The target is a type II toxin-antitoxin system RelE/ParE family toxin from Sphingomonas.

Target sequence: MHTVIETNAYLRAAKLAGVDDDERSAIVDLIAENPEAGDIMPGCGGARKLRVAREGGGKSGGYRVVTYFAGEAFPVFLLTVFPKNVKTNLTKDEQNTFAGACKRLTDGLGGR

Starting nanobody binder, with each chain numbered sequentially as shown: EVQLVESGGGLVQAGGSLRLSCVASGIILILDGMAWYRQPPGNERDWVATIIIGITYYADSVKGRFTVSRDNAKNTLYLQMNSLEPEDTATYYCWDENHEIWGQGTLVTVSS

Structure prediction before any mutation:
């Protein structure tokens, strides 16, 4: 089981997306047990996008959780979360934003 | 020192447009969730819009009229305000989710 960090930006995104406390706990548990869950986002510096379904018929849709796992020496960071249909494609600027965020997280931890 | 400085406010007639800027110094906007809030005269601050790593969210009262964006090369957050109404009159603040800091505010006055 790996350490998972919910960033302040992630917590705000979760509130805006309607992720409740039970869902937050389930997402943390899932990622703590499998830090490499999801698919690598091309051009995003190693960030991954994980699809998280909701139990209860599927009409509420699911979430996309964006994570970053730099390696076993680091915690897994939850960067953001959004409802299934909010974002389908990333622009180059958005890809670069994720890459920069991932680099800053690794550098910040390594610099200490 | 981490600071946010808003600009671009002013007097505009109803139906007009303004673009607000929030320039960050000492921080990297790439890593931060950023938001715009507004405080009408004599009232509390109300949430307007949030951007979290390329994903945008808006209060119902401004959807379709306001657009938040960021330019990471300039460390600048923008709020494009179109179809302004007198009820949009307020001091507008930017907010950094990660550092939990406010800017000084920029006054927008919309006359009928």
């Amino acid at each position: 089981m790996h350490t998972v960090i919910e960033t302040n930006a992630y917590l705000r995104a979760a509130k805006l997306a309607g992720v409740d406390d039970d869902e937050r706990s389930a997402i943390v548990d899932l990622i703590a047990e499998n830090p490499e869950a999801g698919d690598i986002m091309p051009g995003c510096g190693g960030a991954r996008k994980l699809r998280v379904a909701r139990e209860g018929g599927g009409k509420s849709g699911g979430y996309r959780v964006v994570t970053y796992f730099a390696g076993e020496a680091f915690p897994v960071f939850l960067l953001t979360v959004f409802p299934k249909n909010v974002k389908t494609n990333l622009t180059k600027d958005e890809q670069n934003t994720f890459a920069g965020a991932c680099k800053r997280l690794t550098d910040g931890l390594g610099g200490r | 020192e981490v600071q946010l400085v808003e600009s671009g406010g002013g007097l505009v007639q109803a139906g007009g447009s303004l673009r607000l800027s929030c320039v960050a110094s000492g921080i990297i906007l790439i890593l931060d969730g950023m938001a715009w809030y507004r405080q009408p005269p004599g009232n509390e601050r109300d949430w307007v819009a949030t951007i979290i790593i390329g994903i945008t969210y808006y209060a119902d009262s401004v959807k379709g009229r306001f657009t938040v964006s960021r330019d990471n090369a300039k460390n600048t957050l923008y709020l494009q305000m179109n179809s302004l109404e007198p009820e949009d009159t307020a001091t507008y603040y930017c907010w950094d989710e990660n550092h939990e800091i406010w800017g000084q505010g920029t006054l927008v006055t919309v006359s009928s």

All structures and effects described here are computed predictions, not measurements, and real binding may differ.

The first design makes the substitution I30→T in the binder's CDR1, where isoleucine rests against T97 and G100 on a target helix. As a result, predicted affinity is neither appreciably gained nor lost, and the starting binder remains the parent sequence, the one on which new substitutions are made. The smaller, more polar threonine only grazes target R104, which suggests that the isoleucine's contacts contribute little here.

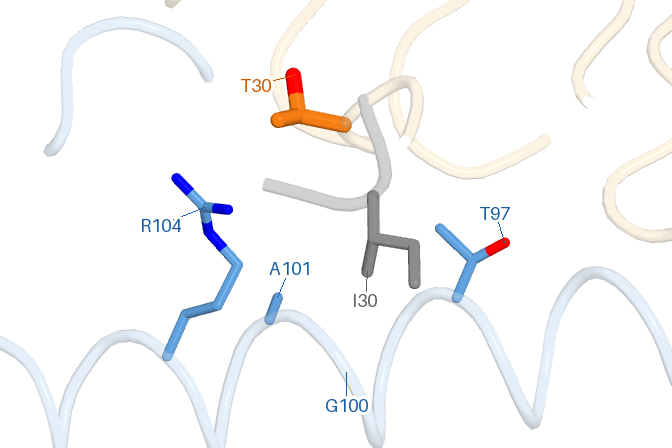
I30→T near target T97, G100, A101 and R104, with the old side chain gray, the new one orange and target residues blue. In every panel, a dashed line is a polar contact in that particular model; some don't hold up in repeat predictions, and the text doesn't count them.

In CDR2, T50→I replaces a threonine that lies against target L16. Owing to this substitution, the modelled complex weakens. The binder can no longer be placed reliably, so there are no new contacts to read, but the site may lack room for a larger side chain or depend on the hydroxyl.

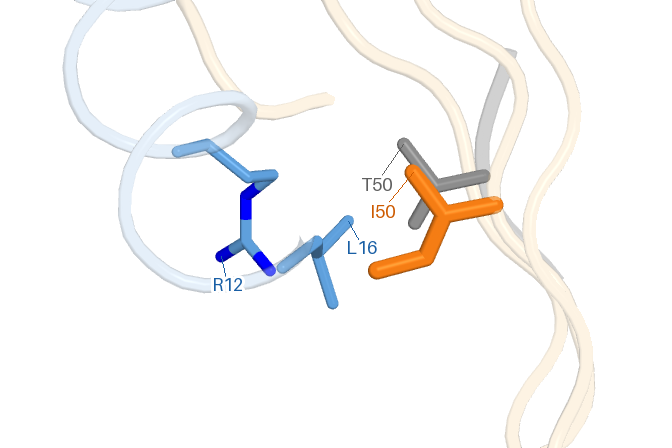
T50→I beside target R12 and L16.

L29→I alters a CDR1 leucine that has no steady contact with the target. This substitution seems to help predicted binding, and it joins the parent sequence. I29 makes no steady contact either, but binder I30 now reaches target R104, and binder N98 meets target N8. The effect is probably indirect: a side chain that branches closer to the backbone may adjust how the loop sits.

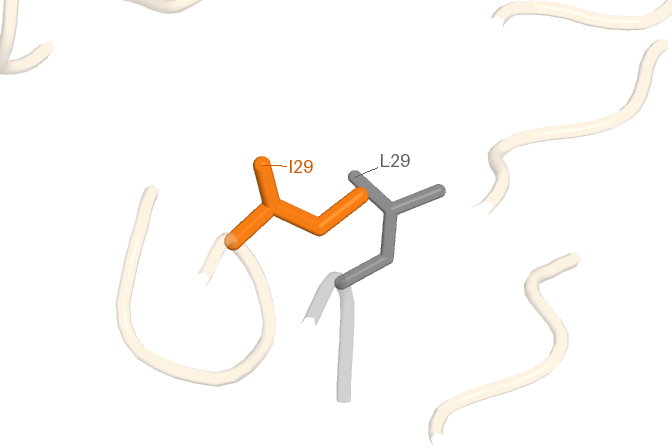
L29→I, with no target residue close enough to be drawn.

I53→F changes a CDR2 residue that touches target A9, T97, F98 and A101 in this parent sequence. The change greatly increases the binder's predicted affinity, and the parent sequence now carries L29→I/I53→F. The ring keeps target T97, F98 and A101 and, in place of A9, reaches the strand residues L79 and T80. It likely fills a mostly hydrophobic pocket between helix and strand more completely.

The binder also shifts on the target. Its I55 meets target V86, its E97 backbone hydrogen-bonds to target N8, and its N98 hydrogen-bonds to the backbone of target A9. Meanwhile, binder I30 leaves target A101 and R104, and binder I52 leaves target A9.

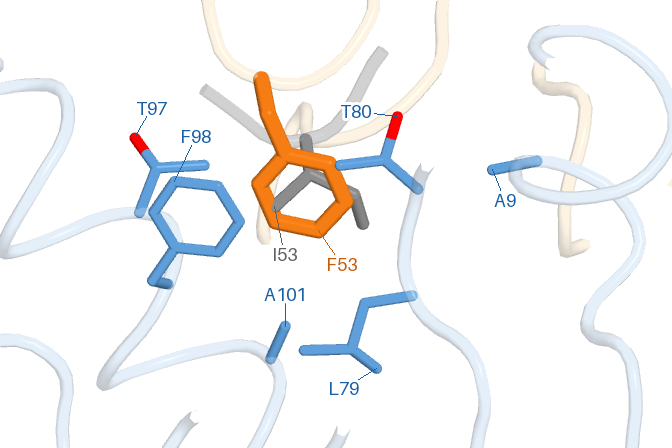
I53→F among target A9, L79, T80, T97, F98 and A101.

F53→P puts proline in place of the ring lying among target L79, T80, T97, F98 and A101. For this binder, the substitution is expected to hinder binding severely. No dependable arrangement of the complex emerges. Proline is probably too short to fill the pocket, and it may also distort the CDR2 backbone.

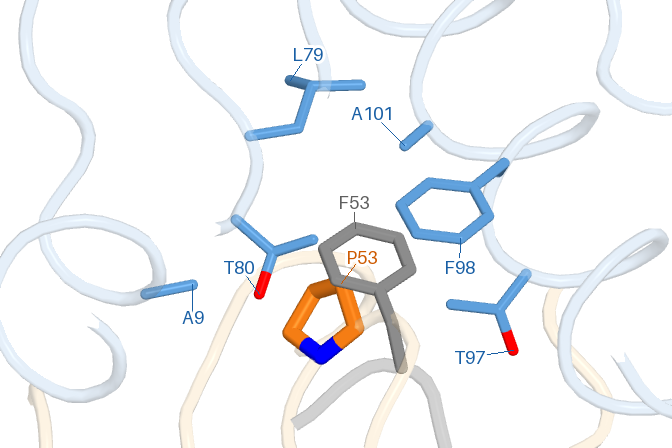
F53→P among target A9, L79, T80, T97, F98 and A101.

One position earlier in CDR2, I52→L exchanges an isoleucine that leans on the target's helical R12 and A13. Per the model, binding moves sharply downward relative to the parent sequence, and the binder's placement becomes uncertain. Since the two side chains share their size and hydrophobic character, the likely issue is where they branch.

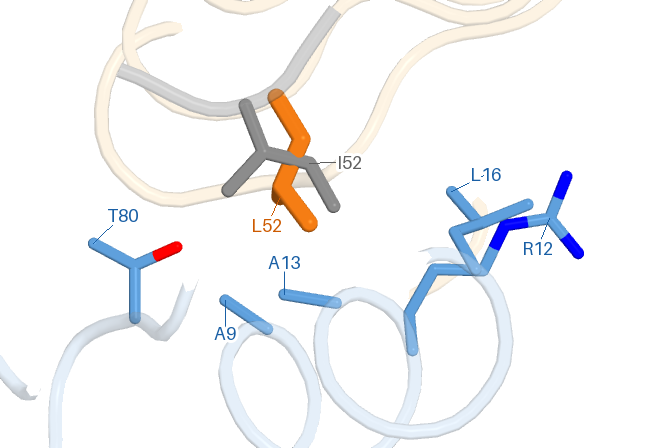
I52→L near target A9, R12, A13, L16 and T80.

I52→N brings a polar amide to the same binder position, against target R12 and A13. As a result, predicted affinity declines. Asparagine hydrogen-bonds to target T80 and the backbone of target A9, and binder F53 gains contact with target L90, but binder N98 loses a hydrogen bond to the backbone of target N8. The new bonds may not repay the loss of isoleucine's fit and the cost of taking an amide out of water.

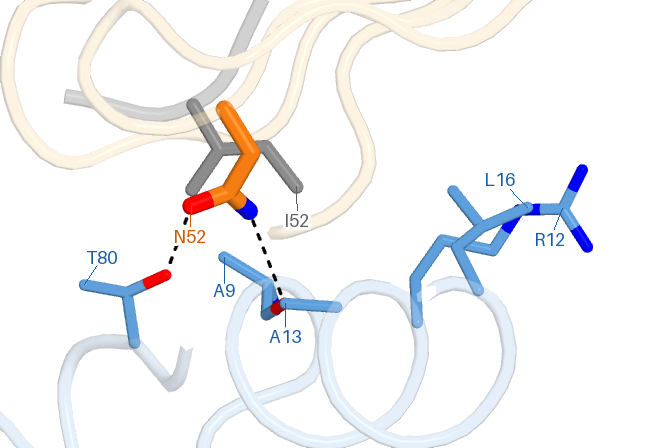
I52→N near target A9, R12, A13, L16 and T80.

Y57→F removes the hydroxyl from a CDR2 tyrosine that sits against target L16. Owing to this substitution, the modelled complex weakens greatly, and no trustworthy binding geometry remains. The tyrosine hydrogen-bonds to the backbone of target V81 in the starting design, hinting at a polar role. That bond is not evident in the parent sequence, however, so the contacts do not fully explain the loss.

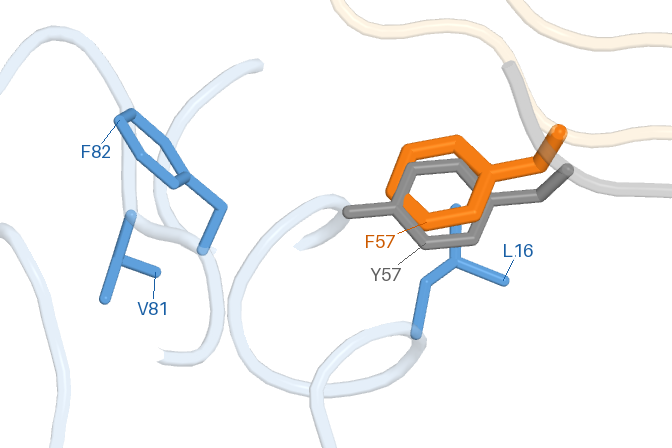
Y57→F beside target L16, V81 and F82.

G54→V adds a side chain to a CDR2 glycine that only brushes target K87 and E94. The substitution seems to hurt predicted binding badly. Valine touches target K87, E94 and F98, and binder I52 regains target A9, yet binder E97 and N98 lose their hydrogen bonds to target N8 and A9. Making room for valine may disturb the loop and pull CDR3 out of position.

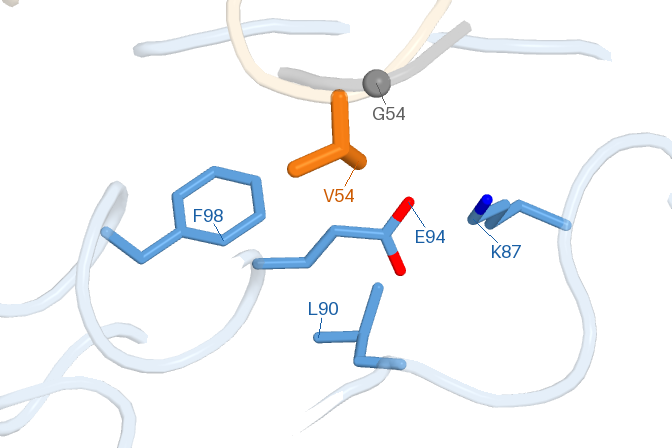
G54→V near target K87, L90, E94 and F98.

G54→R gives that binder glycine, lightly touching target K87 and E94, a long, positive side chain. The change decreases the binder's computed affinity. Arginine forms a salt bridge with target E94 and a hydrogen bond to the backbone of target N89. Binder F53 also reaches target L90, but binder N98 loses its bond to the backbone of target N8. Glycine's small size or backbone freedom appears to be worth more than the added contacts.

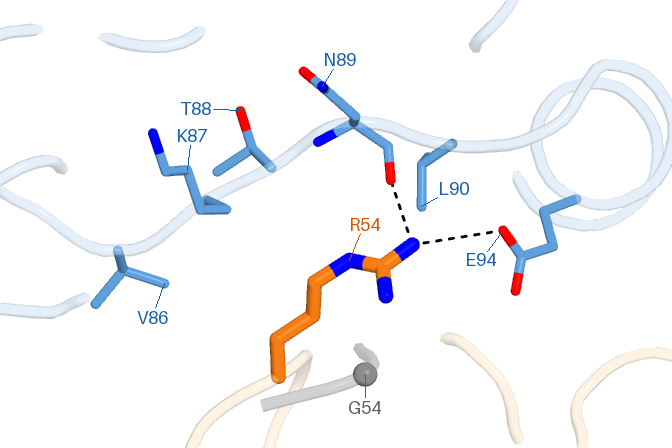
G54→R near target K87, N89, L90 and E94.

F53→Q swaps the binder's aromatic contact with target L79, T80, T97, F98 and A101 for a flexible amide. For this binder, the substitution is predicted to hinder binding strongly. The design finds no well-defined position on the target. Glutamine has more reach than proline, but both lack the broad nonpolar face that this pocket seems to prefer.

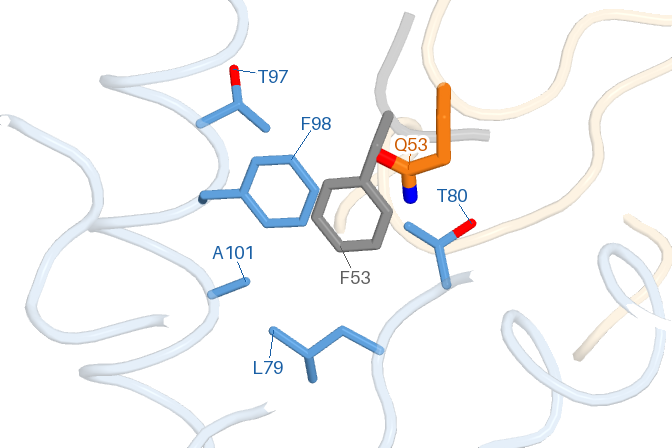
F53→Q among target L79, T80, T97, F98 and A101.

In CDR3, E97→W replaces a glutamate that touches target A9, forms a salt bridge with target R12 and hydrogen-bonds through its backbone to target N8. Per the model, binding falls far below that of the parent sequence. Tryptophan keeps the backbone bond and lies against target N8 and R12, but the salt bridge is gone. Extra surface apparently cannot replace the charge pair.

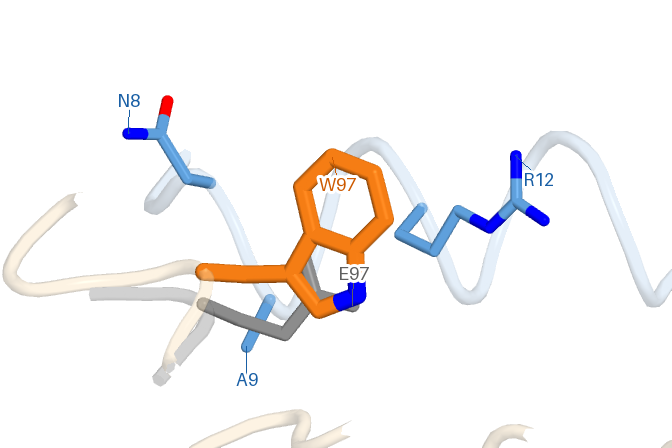
E97→W beside target N8, A9 and R12.

I30→R places a positive charge at the CDR1 position that contacts target T97 and G100. As a result, much predicted affinity is lost. The arginine presses against target R104, and binder E97 and N98 lose their hydrogen bonds to target N8 and A9. Uncharged threonine is tolerated here in the starting binder, so repulsion between the arginines is a plausible cause.

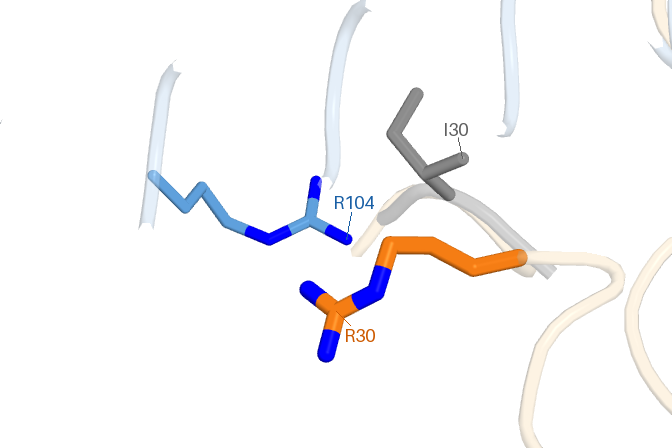
I30→R near target R104, with the old binder laid onto the new pose.

H99→W enlarges a CDR3 histidine that makes only glancing contact with target R104. Owing to this substitution, the complex is expected to weaken markedly. With no reliable placement of the binder, the cause is unclear, though the larger ring could crowd the target or the binder's own loops.

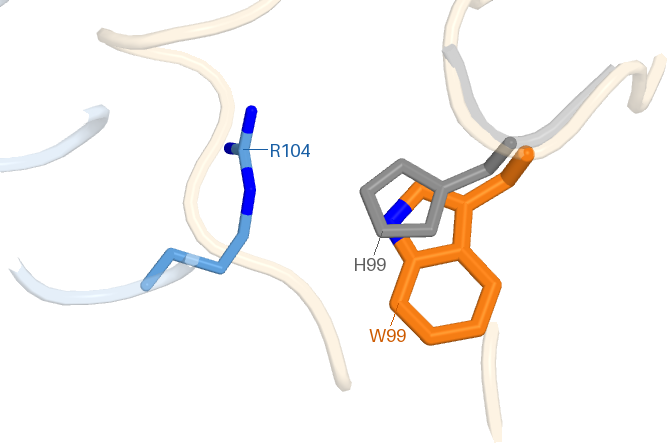
H99→W near target R104, with the variant laid onto the earlier design's pose.

I52→Q trades the binder isoleucine against target R12 and A13 for a longer, polar side chain. In the prediction, this seems to hurt binding a great deal. Glutamine touches target A9 and hydrogen-bonds to its backbone, but gives up the contacts with R12 and A13. As with asparagine, hydrogen bonding seems a poor exchange for a close nonpolar fit.

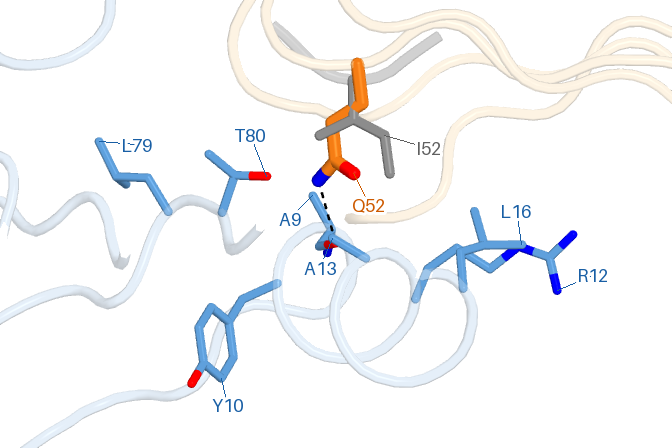
I52→Q near target A9, R12, A13 and T80.

E97→D keeps the charge but shortens the binder glutamate that engages target N8, A9 and R12. The change greatly decreases predicted affinity. Aspartate still touches target R12, but without the salt bridge or the backbone bond to target N8. Although binder I52 gains target A9, binder I55 loses target V86, and binder N98 loses contacts with target N8 and A9. The charge probably needs glutamate's reach to be useful.

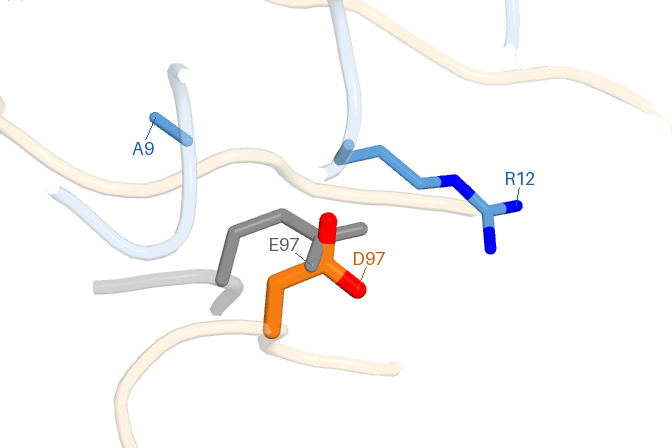
E97→D beside target A9 and R12.

I52→W sets a double ring where the binder's isoleucine meets target R12 and A13. For this binder, the substitution heavily hinders modelled binding. No convincing bound arrangement is found. Tryptophan is probably too bulky for a site that appears to select isoleucine's particular shape.

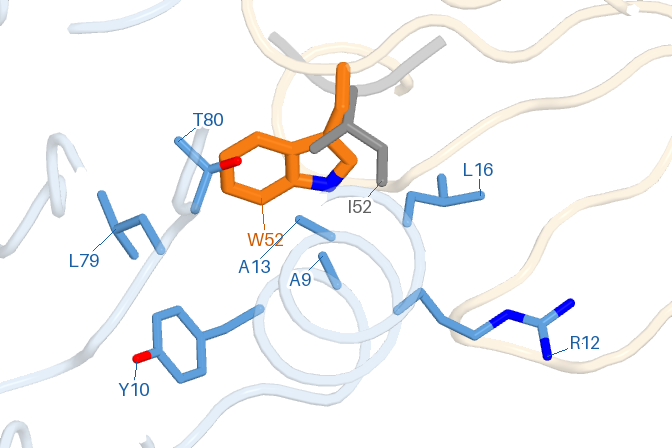
I52→W near target A9, R12, A13, L16, L79 and T80.

Y57→V replaces the binder tyrosine resting on target L16 with a small, branched side chain. Per the model, binding moves steeply downward from the parent sequence, and the binder's position is left unresolved. Since phenylalanine also fares poorly, hydrophobicity alone seems insufficient, and the site may need the ring and hydroxyl together.

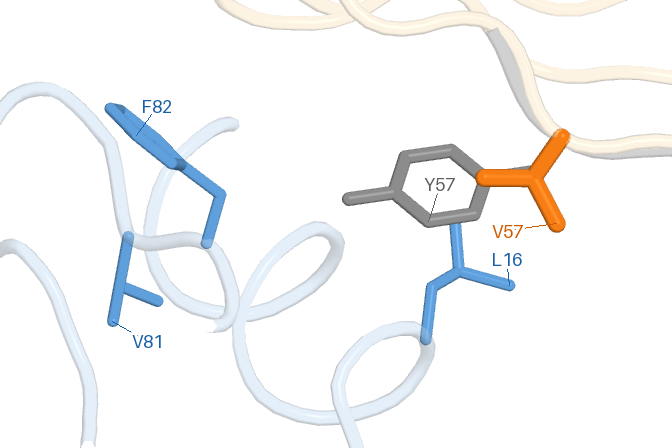
Y57→V near target L16, V81 and F82, with the variant laid onto the earlier design's pose.

The best design overall carries L29→I/I53→F and is predicted to bind far better than the starting binder, with a confidently modelled interface.

Final sequence: EVQLVESGGGLVQAGGSLRLSCVASGIIIILDGMAWYRQPPGNERDWVATIIFGITYYADSVKGRFTVSRDNAKNTLYLQMNSLEPEDTATYYCWDENHEIWGQGTLVTVSS

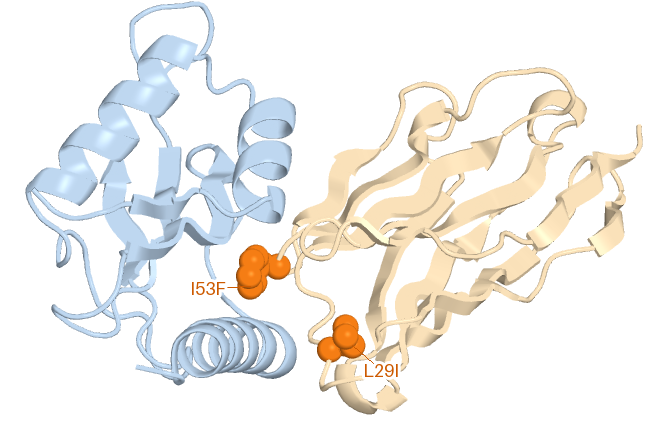
The whole final complex, with the target pale blue, the binder pale orange and the side chains from L29→I/I53→F as orange spheres.

Against this target, the predictions favor a mostly hydrophobic CDR2 supported by a polar CDR3. In CDR2, that means phenylalanine at 53 for the pocket around target L79 and F98, isoleucine at 52 against target R12 and A13, and glycine at 54. Threonine at 50 and tyrosine at 57 are preferred beside target L16. In CDR3, glutamate at 97 has the charge and length to pair with target R12, while binder N98 hydrogen-bonds to the target backbone at N8 and A9. In CDR1, isoleucine at 29 seems to help indirectly.

Other modelled contacts remain untested by substitution. Binder W47 rests on target L16, binder I55 lies against target F82, V86 and K87, binder D32 pairs with target R104, and the framework's R70 and N72 engage target D93 and T97.

The predictions disfavor removing the ring at binder position 53, reshaping 52, adding bulk at 54 or 99, and placing a positive charge at 30 near target R104. They also caution against judging a substitution by its own new contacts, which can come with the loss of hydrogen bonds between CDR3 and the target.